# Mutating a nanobody against a bacterial DUF3781 domain-containing protein

The target, a DUF3781 domain-containing protein from bacteria: MNKQIDIEHIKANLLKNICYTELVYGRINKKLGLQLSNKVIEKMLYTVIDKTSIEHFVKRGKNIYIHNEEDNIRITINIYTLRVITVDVLSKSKPIY

The starting nanobody, numbered sequentially like the target: QVQLVETGGGLVQAGGSLRLSCAASGSISSSYTMGWFRQAPGKEREFVATILLSDGSTYYADSVKGRFTISRDNGKNMVYLQMHSLKPEDTAIYYCAAKKGVLLFKAGSADYWGQGTQVTVSS

Predicted complex (target, then binder):
């Protein structure tokens, strides 16, 4: 099975069907040190996912991890529910903001 | 490699309008985000507005929503901040900023800065 084709399908599905629980917005703001509205968070993460090449997507178990070094962010999403679980800073020595 | 120059600052009465311009030169591209920050005396530099050069998406600080509009020209080398309904608390040095990537909401994430332009709003 070609891992690249699988990841391409996962990315396409995420861009179409990504979803958020009410609690994750607060988590995202806290993790990134920001105070963005829910709609801005959704647009921001969509744009980061869209602009990130599939070689920076890591499937592990039921999660996909999307690494974007330009914005110093990792996004964690459940592959089956397509819900954003969390975000993390890739390097704590670099500002995200 | 990117040079930013602001123009358009000045003195204006409360309730008035100003338009700031930021000319970008060098290796700016659609992968960049540009924006405006401001710094009042004795305060930290704070986010005002940002625009993604890839798709024109805009974001605003709550304190300026509905009063300020960020925009760009077709060449993506000029970014504007149209300011309406100006208040004395908008008095600050306004800085144009740029970075590669999407997340430009704090001063610490900017890669390039202009020298700033003074905006003074009198009552």
């Amino acid at each position: 099975m070609n891992k690249q084709i699988d990841i391409e399908h996962i990315k396409a599905n995420l861009l179409k069907n990504i979803c958020y629980t009410e609690l994750v917005y607060g988590r995202i703001n806290k993790k990134l040190g920001l105070q963005l509205s829910n709609k801005v968070i959704e647009k921001m993460l969509y744009t980061v996912i869209d602009k990130t090449s599939i070689e920076h997507f890591v499937k592990r178990g039921k999660n996909i991890y999307i690494h974007n070094e330009e914005d110093n962010i990792r996004i964690t999403i459940n592959i089956y529910t397509l819900r954003v679980i969390t975000v993390d800073v890739l390097s704590k020595s670099k500002p995200i903001y | 490699q990117v040079q930013l120059v602001e123009t358009g600052g000045g003195l204006v009465q409360a309730g008035g309008s100003l338009r700031l311009s930021c000319a970008a030169s060098g290796s700016i591209s659609s992968s960049y985000t540009m924006g405006w920050f401001r710094q009042a005396p004795g305060k930290e530099r704070e986010f005002v507005a940002t625009i993604l050069l890839s798709d024109g998406s805009t974001y605003y600080a709550d304190s300026v929503k509905g009063r300020f509009t960020i925009s760009r020209d077709n060449g993506k080398n000029m970014v504007y901040l149209q300011m309406h309904s100006l208040k004395p608390e908008d008095t600050a040095i306004y800085y144009c900023a740029a970075k590669k990537g999407v997340l430009l909401f704090k001063a610490g994430s900017a890669d390039y800065w202009g020298q700033g332009t003074q905006v003074t709003v009198s009552s």

All structures and outcomes are computed rather than measured, with each effect drawn from a comparison of predicted interfaces.

## Round 1: K106R

K106R, in the binder's CDR3, makes predicted binding much weaker than in the starting design, which remains the incumbent. The lysine rests against target loop residues L34 and Y97, whereas the arginine variant has no reliable placement on the target. The charge is preserved, so the broader guanidinium group may be the obstacle.

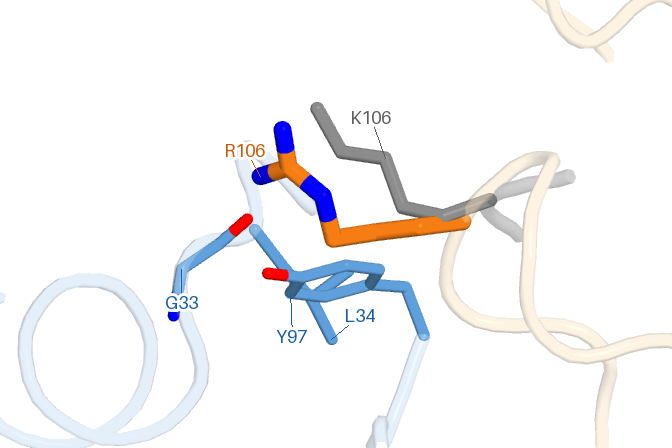
K106R laid onto the earlier design's pose, with the old side chain gray, the new one orange and target G33, L34 and Y97 blue. The close-ups each come from a single predicted structure, whose polar contacts are dashed; the text counts only contacts that most of the models share.

## Round 2: G101H

With G101H in CDR3, the nanobody is less likely to bind, by the model, and glycine stays. G101 only grazes target E70 and D71, and with histidine the complex becomes uncertain. The loop may need glycine's small size or backbone freedom here.

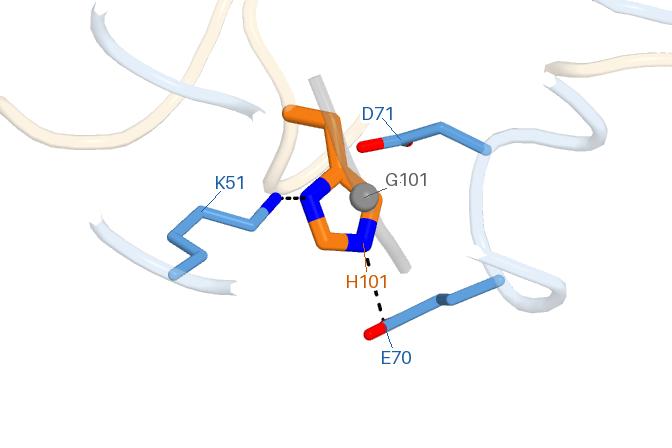
G101H with target K51, E70 and D71.

## Round 3: S109G

S109G, also in CDR3, gives much stronger predicted binding and becomes the incumbent. Serine lies against target Y97 and hydrogen-bonds to its backbone, while glycine merely brushes P95, I96 and Y97. Binder L103, however, now packs against Y97. Removing the side chain may let the end of the target chain settle closer to CDR3, outweighing the lost bond.

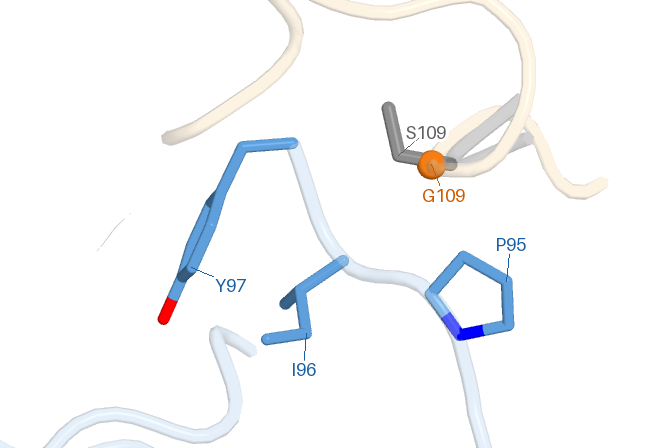
S109G with target P95, I96 and Y97.

## Round 4: L103I

L103I leaves predicted binding about the same, so CDR3 keeps its leucine. Both isomers contact target M44, V48, D71 and Y97 and form a backbone hydrogen bond to D71. Isoleucine loses I73, and the binder's D55, Y59 and K99 each give up a polar contact. The contacts do not explain why these losses cost so little.

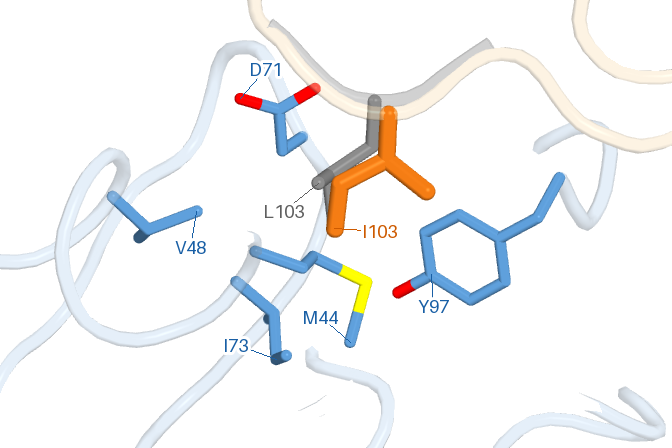
L103I with target M44, V48, D71, I73 and Y97.

## Round 5: S57I

Predicted binding is stronger with S57I in CDR2, and this mutation joins the incumbent. Serine only skims K43 on the target helix, and isoleucine skims both K43 and T47. Elsewhere, binder K99 loses a hydrogen bond to the backbone of target E70. A modest nonpolar group may suit the carbon-rich parts of K43 and T47, though such light contacts are thin evidence.

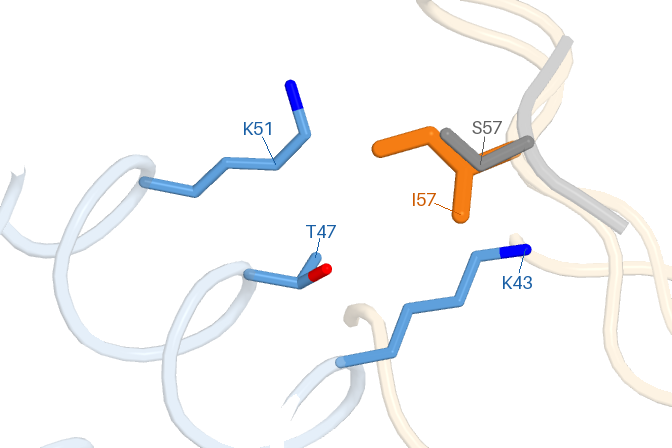
S57I with target K43, T47 and K51.

## Round 6: F105L

F105L in CDR3 leaves the nanobody much less likely to bind, by the model, and is dropped. Phenylalanine sits against target L34, L36, M44 and Y97, and its backbone hydrogen-bonds with that of Y97. With leucine, no convincing complex emerges. This greasy patch appears to need the breadth of a ring as well as hydrophobicity.

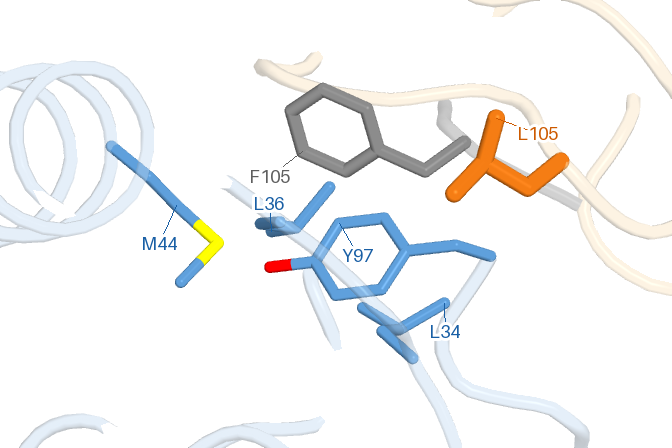
F105L with target L34, L36, M44 and Y97.

## Round 7: D55S

D55S in CDR2 weakens predicted binding sharply, and aspartate is retained. It forms a salt bridge with target K51, whereas the short, neutral serine makes no lasting contact. Binder I57 gains packing against target K43, but binder Y59 loses its hydrogen bond to T47 and binder F105 its packing against Y97. The missing charge pair is the likeliest cause.

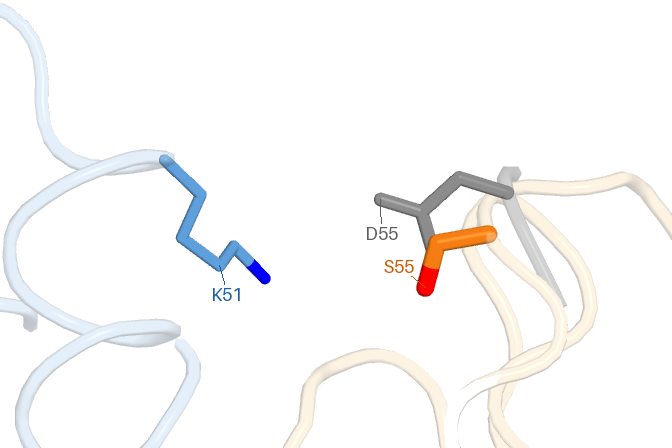
D55S with target K51.

## Round 8: G109N

G109N makes binding much less likely, by the model, so CDR3 keeps the glycine. Its light contact with target P95, I96 and Y97 gives way to a complex that cannot be placed with confidence. Since glycine outperforms both serine and asparagine, a polar side chain here probably crowds the target's tail or constrains the binder's loop.

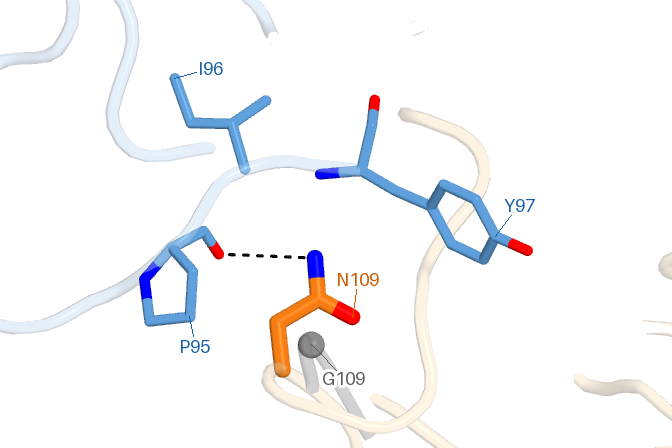
G109N with target P95, I96 and Y97.

## Round 9: K99N

Under K99N, predicted binding is far weaker and the incumbent stands. This CDR3 lysine forms a salt bridge with target D71, and the asparagine variant finds no dependable binding position. Asparagine has neither the charge nor the reach of lysine, and either may be needed to secure this acidic loop.

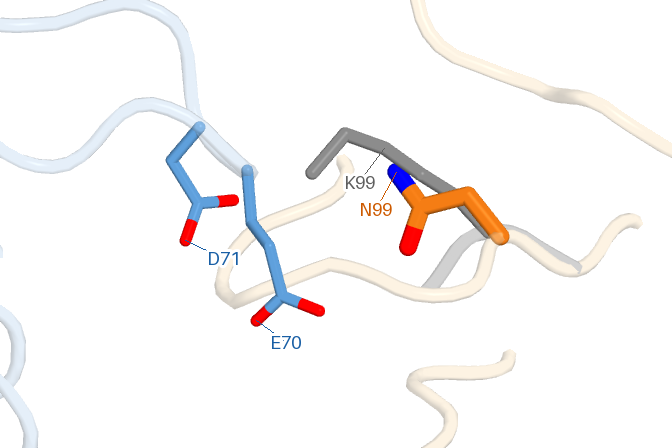
K99N laid onto the earlier design's pose, with target E70 and D71.

## Round 10: Y59E

Y59E in CDR2 yields much weaker predicted binding and is discarded. Tyrosine covers target V40, K43 and M44 and hydrogen-bonds to T47 and the backbone of K43. Glutamate retains the V40 contact and forms a salt bridge with K43, while binder L103 and F105 lose packing against target I73 and Y97, respectively. The new charge pair seems a poor exchange for a ring lying on the helix.

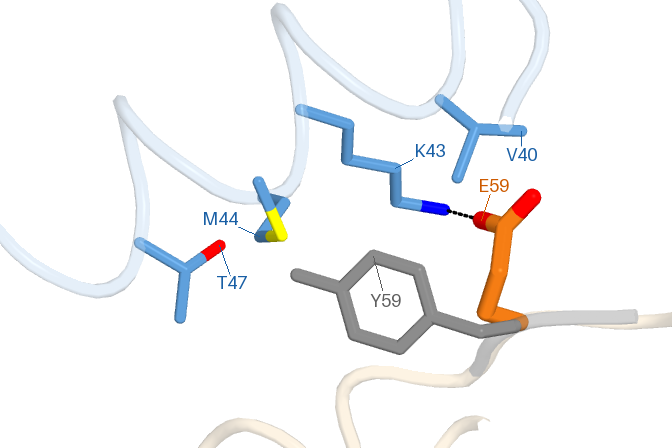
Y59E with target V40, K43, M44 and T47.

## Round 11: K106L

K106L makes the nanobody far less likely to bind, by the model, and lysine remains. In the incumbent, this CDR3 residue lies along target L34, I96 and Y97, hydrogen-bonds to the backbone of G33 and pairs backbones with Y97. The leucine variant has no trustworthy pose. Taken with the arginine result, this suggests a need for a slender chain ending in a compact hydrogen-bond donor.

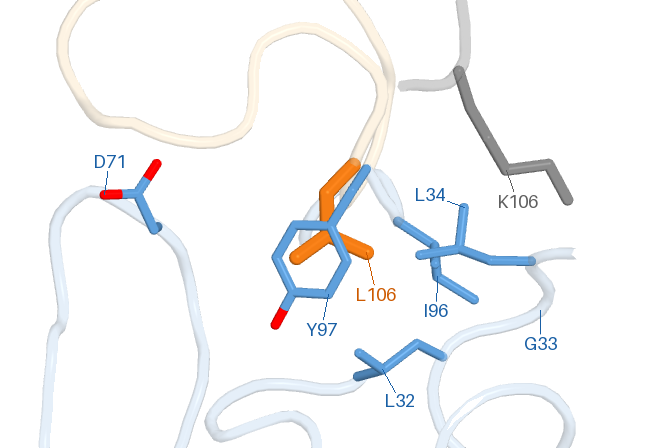
K106L laid onto the earlier design's pose, with target L32, G33, L34, D71, I96 and Y97.

## Round 12: K100D

Predicted binding is much weaker with K100D in CDR3, which is not kept. Lysine and aspartate both make only glancing contact with target E70, so the contacts do not account for the difference. One possibility is that a negative charge is repelled by E70 and neighboring D71, even without close contact.

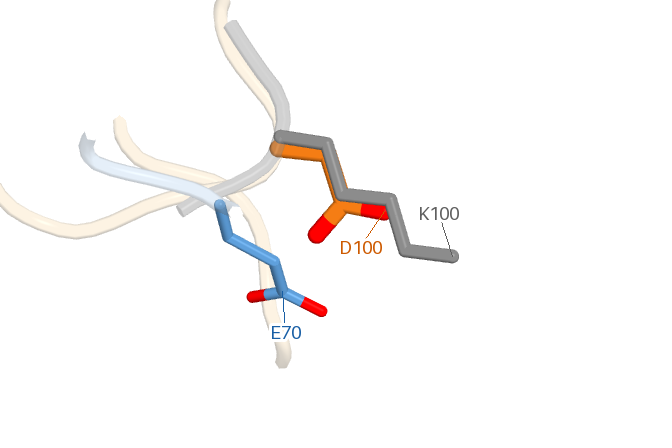
K100D with target E70.

## Round 13: I57V

I57V makes no appreciable difference to predicted binding, and the incumbent keeps isoleucine in CDR2. Valine brushes target K43 and T47 just as isoleucine does. Both are nonpolar and branch near the backbone, and isoleucine's extra carbon seems to add little.

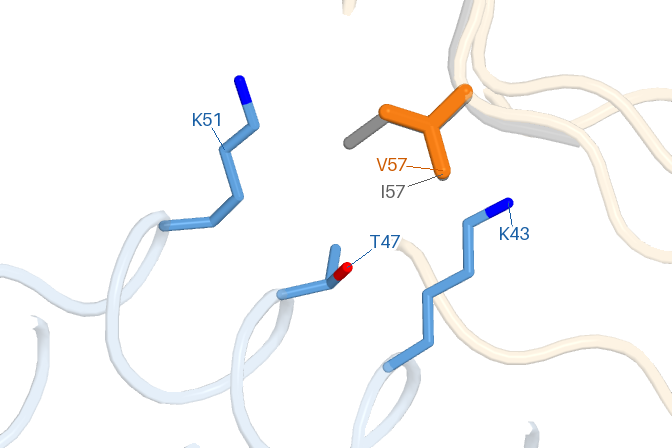
I57V with target K43, T47 and K51.

## Round 14: Y59K

With Y59K in CDR2, binding is much less likely, by the model, and tyrosine stays. The ring's contacts with target V40, K43, M44 and T47 give way to an unresolved binding mode. Lysine might be repelled by K43, but glutamate also fares badly, so loss of the ring is the simpler inference.

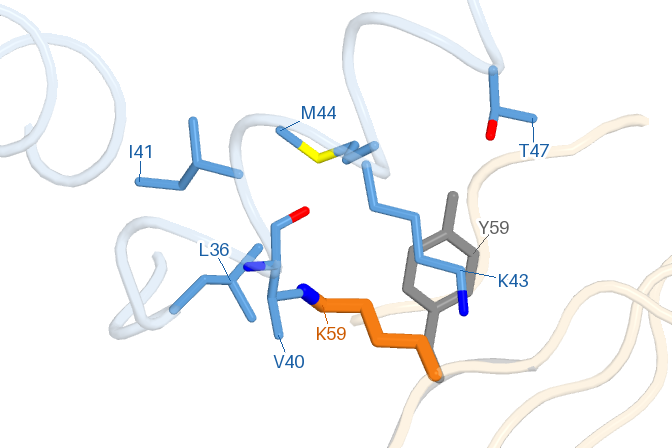
Y59K laid onto the earlier design's pose, with target L36, V40, I41, K43, M44 and T47.

## Round 15: Y59F

Y59F strengthens predicted binding and is carried into the incumbent. Phenylalanine still lies on target K43 and M44 but gives up the V40 contact and both of tyrosine's hydrogen bonds. Binder F105 also stops packing against target Y97. The ring therefore seems to matter more than the hydroxyl. The contacts do not explain the gain, although a partly buried hydroxyl can cost more in lost hydration than its bonds repay.

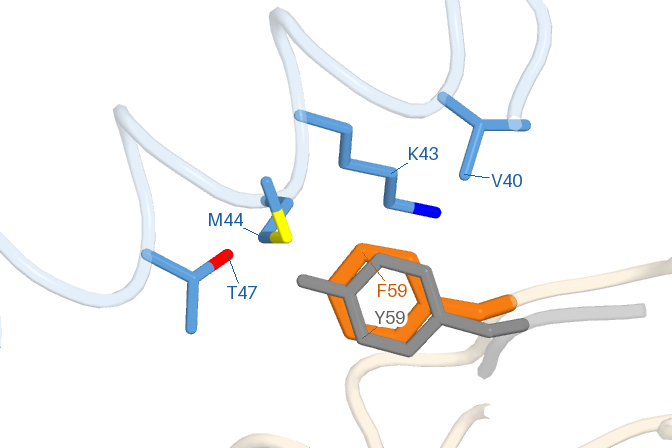
Y59F with target V40, K43, M44 and T47.

## Round 16: V102A

After V102A in CDR3, the nanobody is about as likely to bind, by the model, and valine is left in place. Alanine loses valine's packing against target T47 but preserves the backbone hydrogen bond to D71, while binder F105 regains contact with target Y97. This position may contribute chiefly through its backbone.

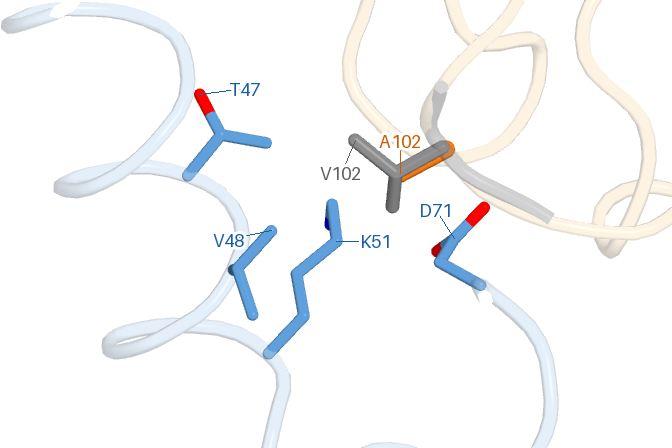
V102A with target T47, V48, K51 and D71.

## Round 17: F59Q

F59Q in CDR2 brings much weaker predicted binding, so phenylalanine is retained. Glutamine still rests on target K43 and adds a hydrogen bond to the backbone of V40, but it loses M44. Binder F105 also loses its packing against target L34 and its backbone bond with Y97. Again, a polar contact appears unable to replace the ring.

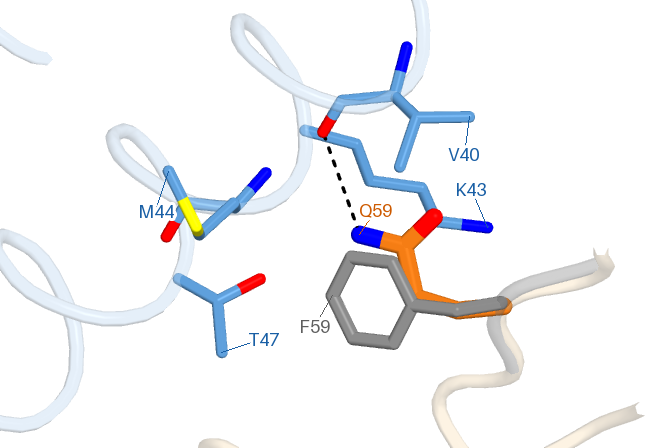
F59Q with target V40, K43, M44 and T47.

## Round 18: I57Y

By the model, I57Y in CDR2 makes binding far less likely, and the incumbent is unchanged. Where isoleucine only skims the helix, tyrosine presses against target K43, Y46 and T47. Binder F59 gains contact with T47, and binder G109 a backbone hydrogen bond with target I96, but binder L52 loses its packing against K51. The bulky ring may shift CDR2 unfavorably despite the added contacts.

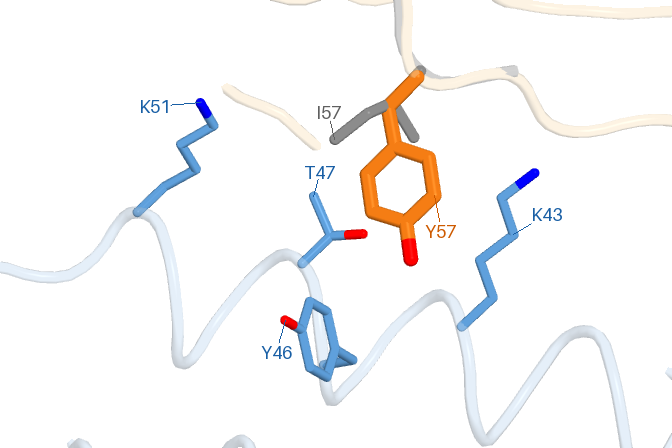
I57Y with target K43, Y46, T47 and K51.

## Round 19: F59L

F59L in CDR2 leaves predicted binding much weaker and is set aside. Leucine keeps phenylalanine's contact with target K43 but not with M44. Binder V102 and F105 gain packing against target V48 and Y97, respectively, while binder D55 comes close to the like-charged target D50. Hydrophobicity alone seems insufficient, as every nonaromatic residue tried here does poorly.

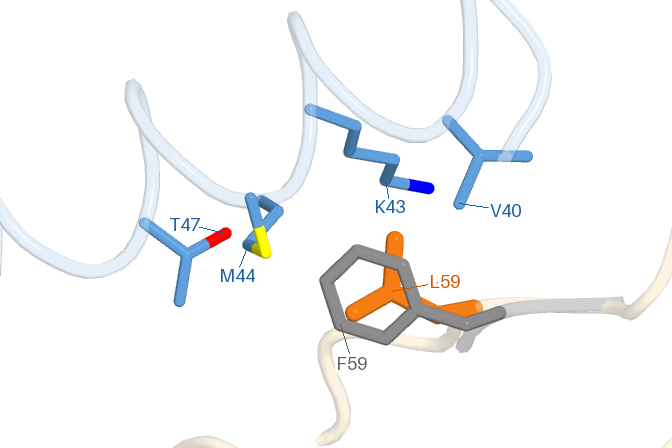
F59L with target V40, K43, M44 and T47.

## What the target wants from a binder

The best design overall carries S57I+Y59F+S109G. It has a confidently modelled interface and much stronger predicted binding than the starting nanobody.

Final sequence: QVQLVETGGGLVQAGGSLRLSCAASGSISSSYTMGWFRQAPGKEREFVATILLSDGITFYADSVKGRFTISRDNGKNMVYLQMHSLKPEDTAIYYCAAKKGVLLFKAGGADYWGQGTQVTVSS

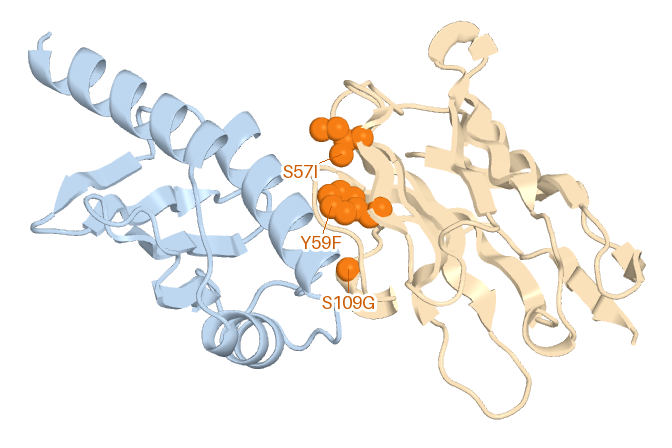
The final complex, with the target pale blue, the binder pale orange and the side chains that differ from the start shown as orange spheres.

The predictions favor a hydrophobic center built around target M44. Binder F59 lies across K43 and M44, binder F105 covers L34, L36 and M44, and leucine replaces neither ring. Binder L103 contacts M44, V48, I73 and Y97, with isoleucine serving about equally well.

Around this center, the predictions favor specific polar partners: binder D55 for target K51, binder K99 for target D71, and binder K106 along L34 and Y97, bonded to the backbone of G33. Backbone hydrogen bonds link binder 102 and 103 to D71, and binder 105 and 106 to Y97. Elsewhere on the binder, the preferred residues are glycine at 101 and 109, isoleucine or valine at 57, and valine or alanine at 102.

The model argues against adding bulk at binder positions 57, 101 and 109 beyond these residues, swapping K106 for arginine or leucine, neutralizing either salt bridge, or putting aspartate at 100 near the target's acidic loop. Extra contacts are no guarantee of stronger predicted binding, and two of the retained mutations give up hydrogen bonds.